# Side-chain replacements in a minibinder against a DUF3168 protein

The target was a DUF3168 domain-containing protein from a Sphingomonadales bacterium.

Target sequence: MMDLQAAFRARLVANTTINSLTGGRVAWGGRPQGTALPAIVLTKAAPGQDWTHGGTDGLIRPWVQFDIWSATYPSGAAIAVAVQSEMQRLTDVTAGGWVFKAPGELVGDQWPGPEDLPGGGTAYRVIQDYRFWAQPA

Starting binder sequence: MPEEELERALAELIAANDSDAREWARVIRMVRRLNFRRKLRIILRQLQRDAERSEDPEEREALTRLVRRYFPNN

Computed backbone of the complex, before any changes:
């Protein structure tokens, strides 16, 4: 059984559209310097979240932020739509020993536009926040 | 019908040589098929802003045409 973060990433890359559009570049934490685009960076939207224990049934409610980075705006938009389609599926998803309860809730959808990269060039950022229920399988 | 006219306009844009316009048309088609109405409005606002702020006259005209072609009463 994976930890929740690894299981959630596994769910995302198992979606063939997300995987194809990002080249499998889905990772927790900050964006590493030199990471190829497009990519998804996942972070805890509220840092105080404890995902190691649930209540009696092990049920927890994560709040995850997606930072979607891309070389063109429509590329980032395509990834954002694919993520929403995956998160809002109407059936539970089992991955990495976790059950992700359907549907996830889109609670933030921000489109701040292009940002300059430290080494030159421009990247586009789309920010989506989701809340969802999860428990050990 | 508005749906039939829109689908024809999207097909024409997908056949065009402009790669960004083609990719936007595919995104718009997908978001409409999924019925993500809020996200469609966000995408339209971004297209309108990009058209208004573009320093490239050709890009500005192309983006404006895309918004008007797909959402003429917008």

Every structure and outcome here reflects a computational model's view of the interface, and none is a laboratory measurement.

## The surface around target V81 and W111

In round 1, with K39M made in helix 3 of the binder, predicted binding stayed put. The lysine had packed against target V81 and Q84, hydrogen-bonded to Q84 and Q128, and formed a salt bridge with D109. Methionine gave up the polar bonds and lay against target A80, V81, Q84 and W111. In this design, the wider packing may have offset the loss. The starting sequence remained the current lead.

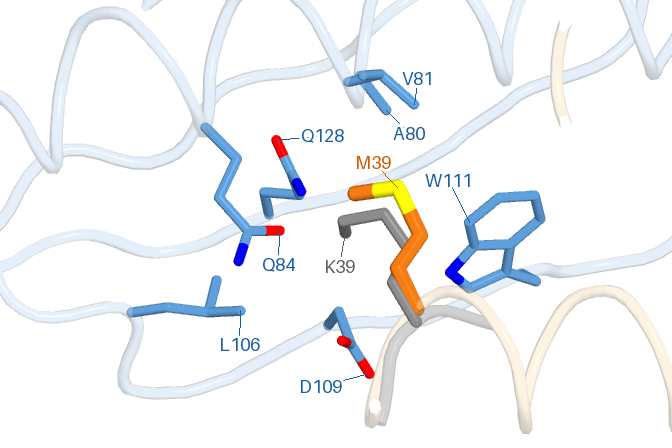
K39M near target Q84, D109, W111 and Q128, with the old side chain in gray, the new one in orange and target residues in blue. Throughout, dashed lines are the polar contacts of just the one model drawn; some don't hold up in repeat predictions, and the text doesn't count them.

The L34G replacement in round 2 hurt predicted binding and was set aside. The leucine, in binder helix 2, had only grazed target V81 and S85, and glycine made no lasting contact. Binder I42 also lost its packing against target D109. With so little direct contact at stake, glycine's tendency to loosen helices may have contributed.

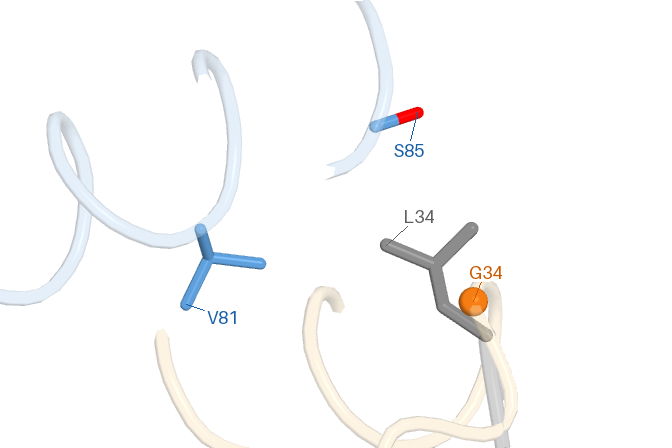
L34G beside target V81 and S85.

Round 3 placed K39E far below the current lead in predicted binding. The variant could not be positioned reliably on the target. Glutamate would put a negative charge where lysine had paired with target D109, so repulsion is a likely reason that it fared much worse than uncharged methionine.

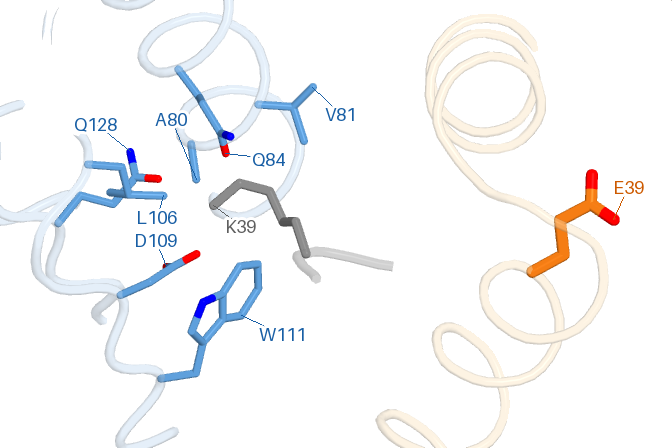
K39E, overlaid on the earlier design's pose, near target Q84, D109 and Q128.

When I43F was introduced in round 4, the prediction was severe impairment. The isoleucine in binder helix 3 had rested on target W111, whereas the variant had no dependable bound arrangement. Phenylalanine is also hydrophobic, which suggests that its larger, rigid ring was the difficulty.

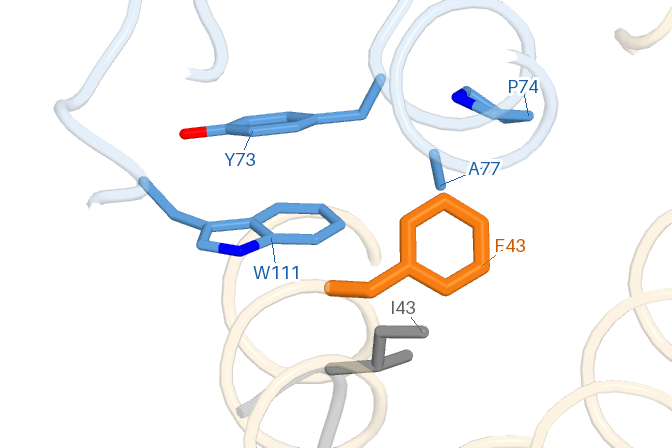
I43F with target Y73, P74, A77 and W111.

I42N, applied in round 5, yielded a much looser binder in the prediction. This neighbouring isoleucine had packed against target D109 and W111, and with asparagine the binding mode became uncertain. A small polar amide is probably a poor substitute for a hydrocarbon surface against tryptophan.

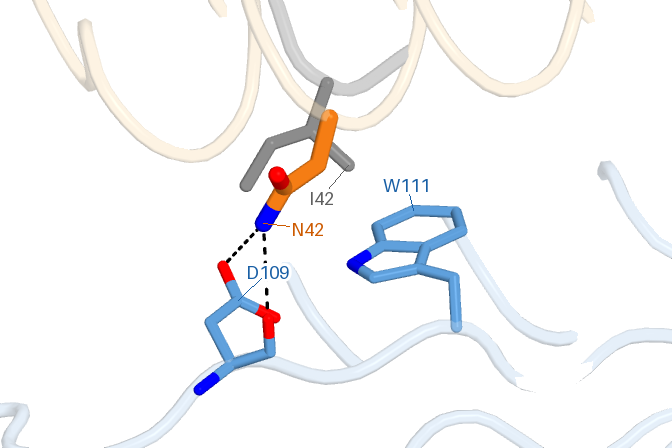
I42N beside target D109 and W111.

With M30F in round 6, predicted binding fell sharply. The methionine in binder helix 2 had lain against target V81, and no convincing complex emerged for the variant. Methionine can bend to follow a surface in a way that a phenyl ring may have been unable to match.

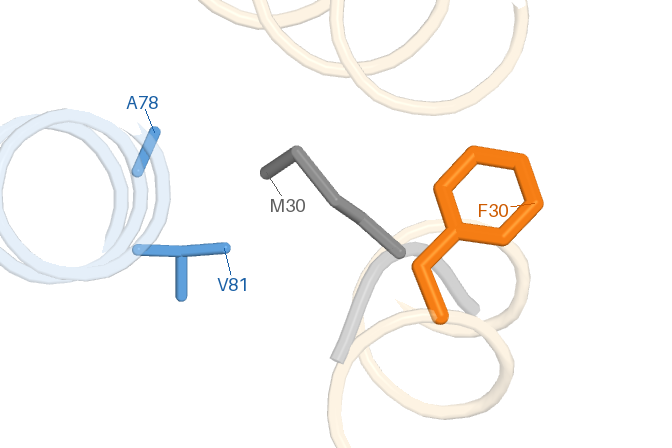
M30F near target A78 and V81.

The V31Y replacement in round 7 badly hurt predicted binding. Binder V31, also in helix 2, had packed on the same target valine, V81. The tyrosine variant found no reliable placement, plausibly because its long aromatic side chain could not fit a space suited to valine.

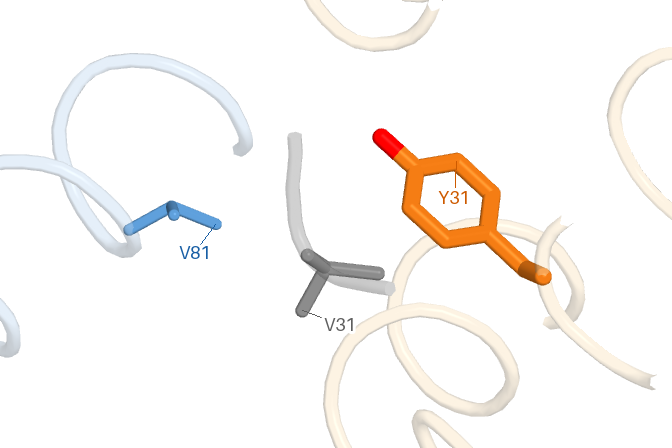
V31Y, overlaid on the earlier design's pose, beside target V81.

Round 8 put F36H far below the current lead in the prediction. From the loop between binder helices 2 and 3, the phenylalanine had covered target V81, Q84 and S85. Histidine left the complex poorly defined. Its smaller, more polar ring probably could not supply the same hydrophobic cover. The starting sequence was still the current lead.

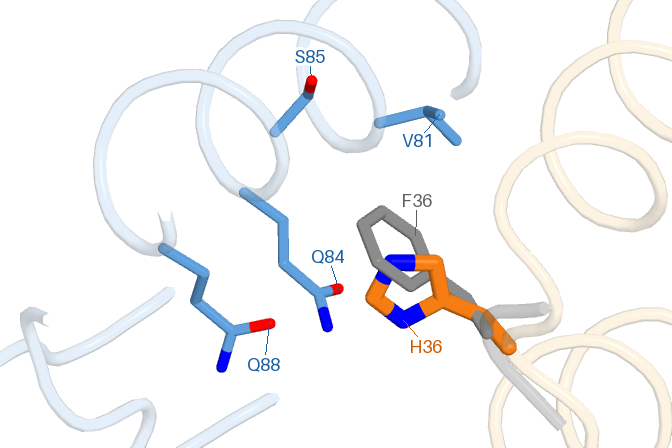
F36H, overlaid on the earlier design's pose, with target V81, Q84, S85 and Q88.

## Helix 2 near target T72 and P74

When D20I was introduced in round 9, the predicted result was an improvement. The aspartate, early in binder helix 2, had made only glancing contact with target T72 and P74, whereas isoleucine packed against both. Binder E23 gained a hydrogen bond to target T72, binder V27 reached target P74, and binder L34 settled against target S85. Binder K39 and I42 lost some packing. The gain probably came from setting a nonpolar side chain against the proline ring and threonine methyl group. D20I was carried forward in the new current lead.

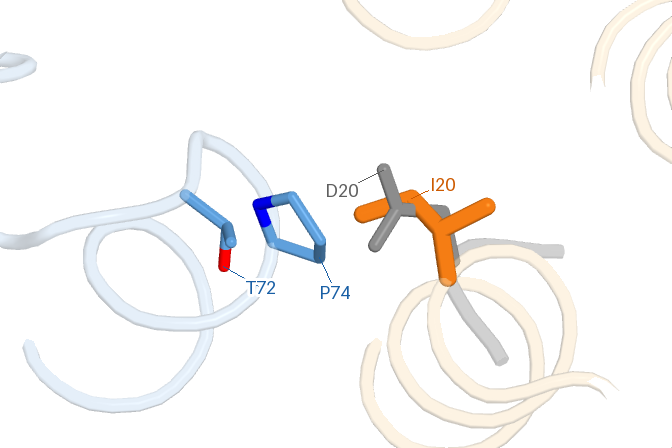
D20I beside target T72 and P74.

E23M, applied in round 10, yielded a binder predicted to be about equivalent to the current lead. The glutamate in helix 2 had hydrogen-bonded to target T72 and packed on P74. Methionine lost the bond but packed on target P74 and S75. Elsewhere, binder E7 and L10 gained contact with target T17, while binder M30 and L34 lost contacts. The hydrogen bond appeared dispensable, but the replacement offered no advantage and was not kept.

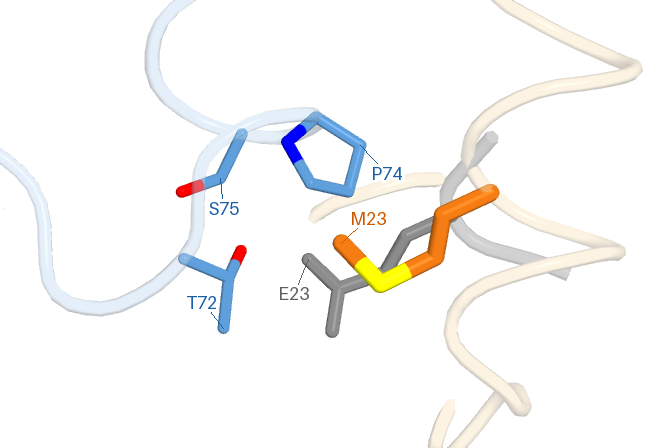
E23M with target T72, P74 and S75.

With W24A in round 11, predicted binding dropped steeply. The tryptophan in binder helix 2 had packed against target Y73 and P74, and the alanine variant had no trustworthy position on the target. A methyl group presumably could not replace the broad indole surface against these two rings.

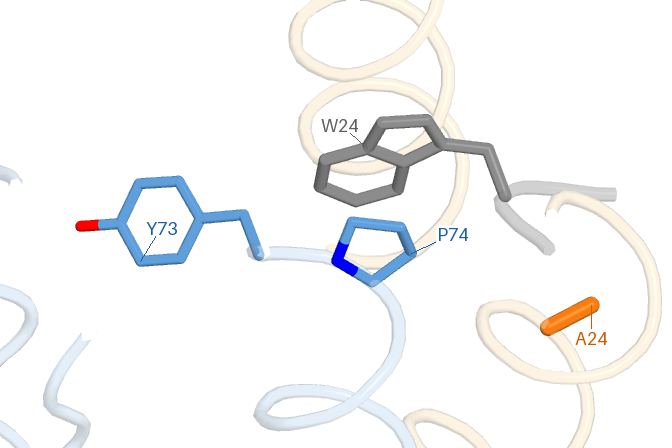
W24A, overlaid on the earlier design's pose, beside target Y73 and P74.

## Contacts with target P114 and V81

The R53Y replacement in round 12 did major harm to predicted binding. The arginine in binder helix 3 had packed on target P114, and the variant's binding mode was unresolved. That contact alone does not explain so large an effect, although arginine's flexibility or charge may have mattered.

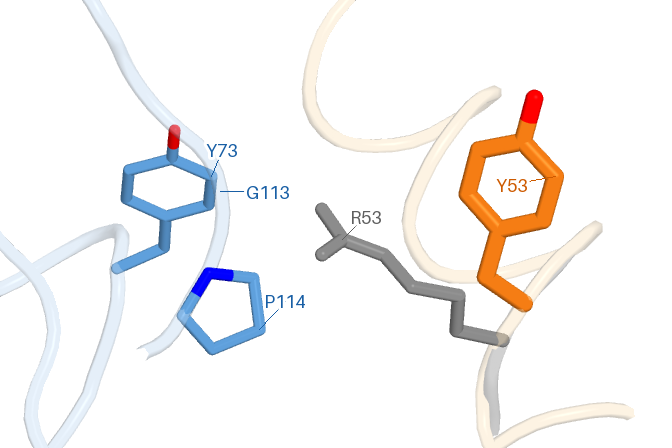
R53Y, overlaid on the earlier design's pose, near target Y73, G113 and P114.

In round 13, the prediction placed V31G far below the current lead. Glycine removed the side chain that had met target V81, and no well-defined complex remained. It may also have weakened binder helix 2. Together with V31Y, this suggested that the position needs a compact hydrophobic side chain, with neither much more bulk nor much less.

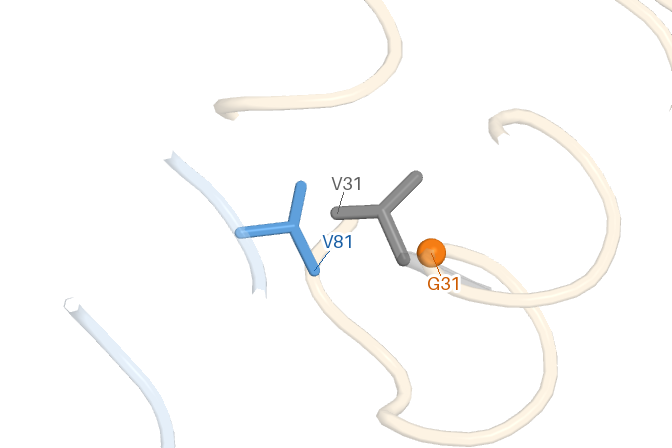
V31G beside target V81.

## The approach to helix 2 and its early turns

When D18S was introduced in round 14, the prediction showed improved binding. Neither aspartate nor serine, in the binder loop before helix 2, held a steady contact with the target, so the contacts do not explain the gain. An effect on loop conformation or overall charge is possible. D18S joined D20I in the current lead.

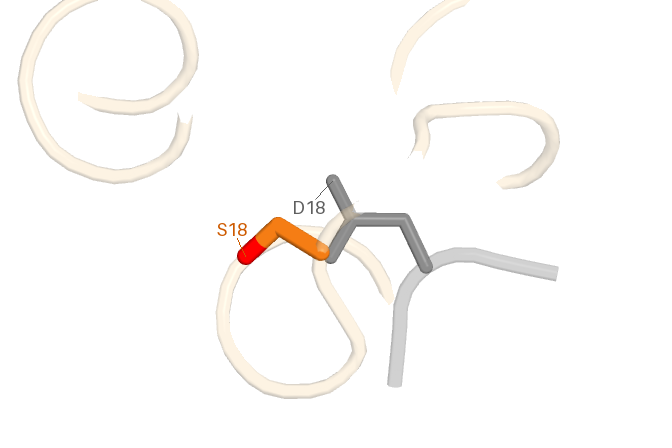
D18S, with no target residue close enough to be drawn.

E23Q, applied in round 15, yielded a binder on a par with the current lead in predicted affinity, and was not adopted. Glutamine kept both the hydrogen bond to target T72 and the packing on P74. Since methionine had also been tolerated, binder position 23 seemed to need no charge, and the packing shared by all three residues may be what counts.

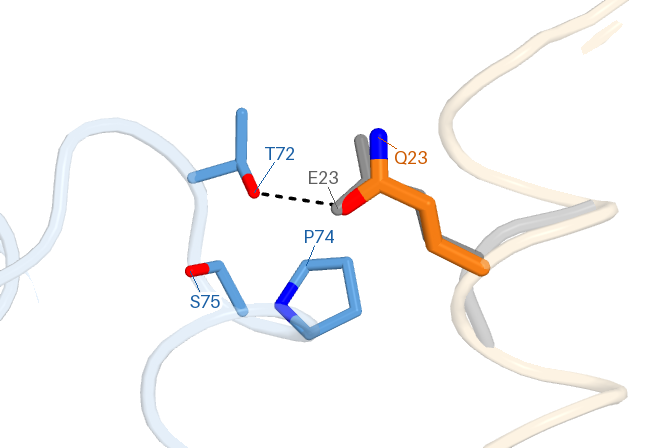
E23Q with target T72, P74 and S75.

## Contacts with target Y73, A77 and D109

With Q46L in round 16, predicted binding went down. In the current lead, this glutamine in binder helix 3 had hydrogen-bonded to target Y73 and packed against Y73 and W111. Leucine kept the packing but could not form the bond. Binder I43, D50 and R53 also lost contact with target W111, Y73 and P114, respectively. The hydrogen bond may therefore help to seat the whole helix.

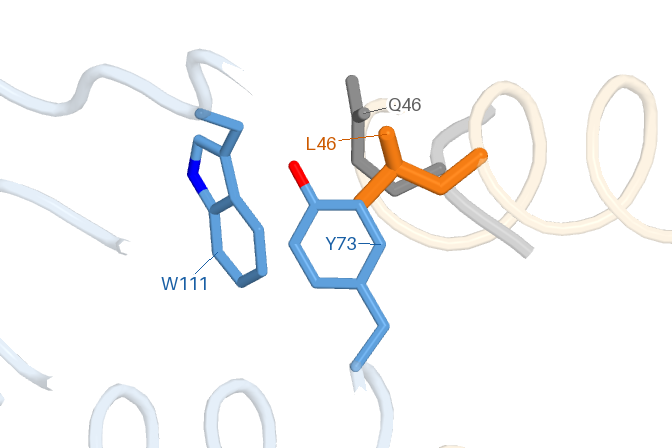
Q46L beside target Y73 and W111.

The V27T replacement in round 17 hurt predicted binding severely. Like valine, threonine packed from binder helix 2 against target P74, A77 and A78, and it added a hydrogen bond to the P74 backbone. Binder K39 gained packing, but binder W24 lost contact with target A77, and binder Q46 lost its bond to target Y73 and its packing on W111. The new bond apparently did not repay the cost of placing a hydroxyl in a nonpolar patch.

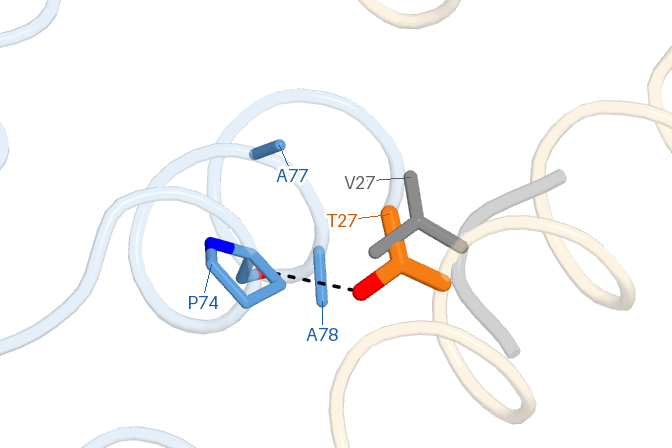
V27T with target P74, A77 and A78.

Round 18 returned to K39M, now alongside D18S and D20I, and placed it far below the current lead in predicted binding. As before, the binder lost the lysine's bonds to target Q84, Q128 and D109, and methionine packed on A80, V81, Q84 and W111. Binder R38 formed a substitute salt bridge with target D109, but binder Q46 lost its bond to target Y73, and binder M30 lost contact with target A82. The local exchange resembled that in round 1, so it does not fully explain the different outcome. The lysine's polar bonds may have mattered more in this background, and a neutral result evidently need not transfer between designs.

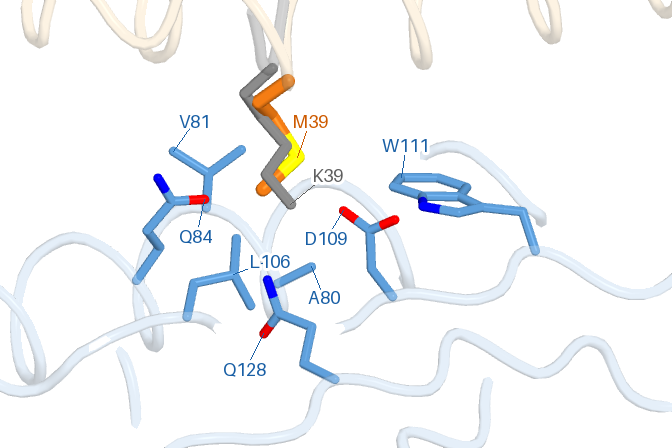
K39M near target Q84, D109, W111 and Q128.

## The resulting complex

The best design was the one from round 14, carrying D18S and D20I. It was predicted to bind far better than the starting design, and its interface was modelled with confidence.

Final binder sequence: MPEEELERALAELIAANSSIAREWARVIRMVRRLNFRRKLRIILRQLQRDAERSEDPEEREALTRLVRRYFPNN

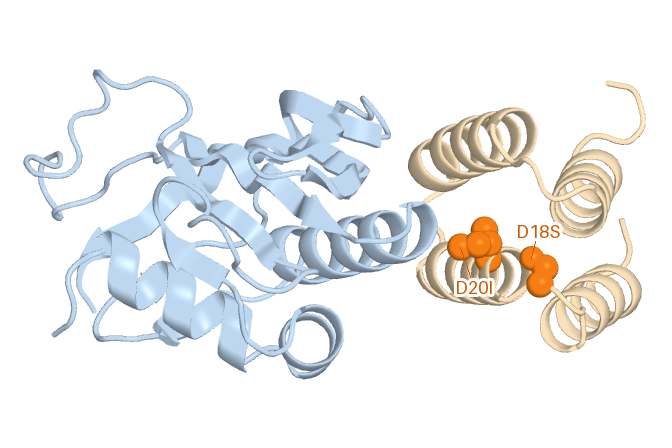
The whole final complex, with the target in pale blue, the binder in pale orange and the side chains that differ from the start as orange spheres.

## What the target wants from a binder

The predictions favored closely fitted hydrophobic packing along the target helix from Y73 to S85. Binder I20 and the large ring of W24 covered the end around target P74, while binder V27 met target P74, A77 and A78. Around target V81, the binder was best served by flexible M30, compact V31 and aromatic F36, supported by L34. Target W111 suited the branched aliphatic side chains of binder I42 and I43.

The favored polar contacts came from binder K39, bonded to target Q84, D109 and Q128, and binder Q46, bonded to target Y73. Arginine was preferred to tyrosine at binder position 53, and serine to aspartate at 18, both for uncertain reasons. Position 23 accepted glutamate, glutamine or methionine.

The predictions argued against aromatic rings at binder positions 30, 31 and 43, more polar side chains at 27, 36 and 42, and truncation at 24, 31 and 34. They also disfavored a negative charge facing target D109 and, in the best design, trading the polar bonds of binder K39 or Q46 for hydrophobic contact alone.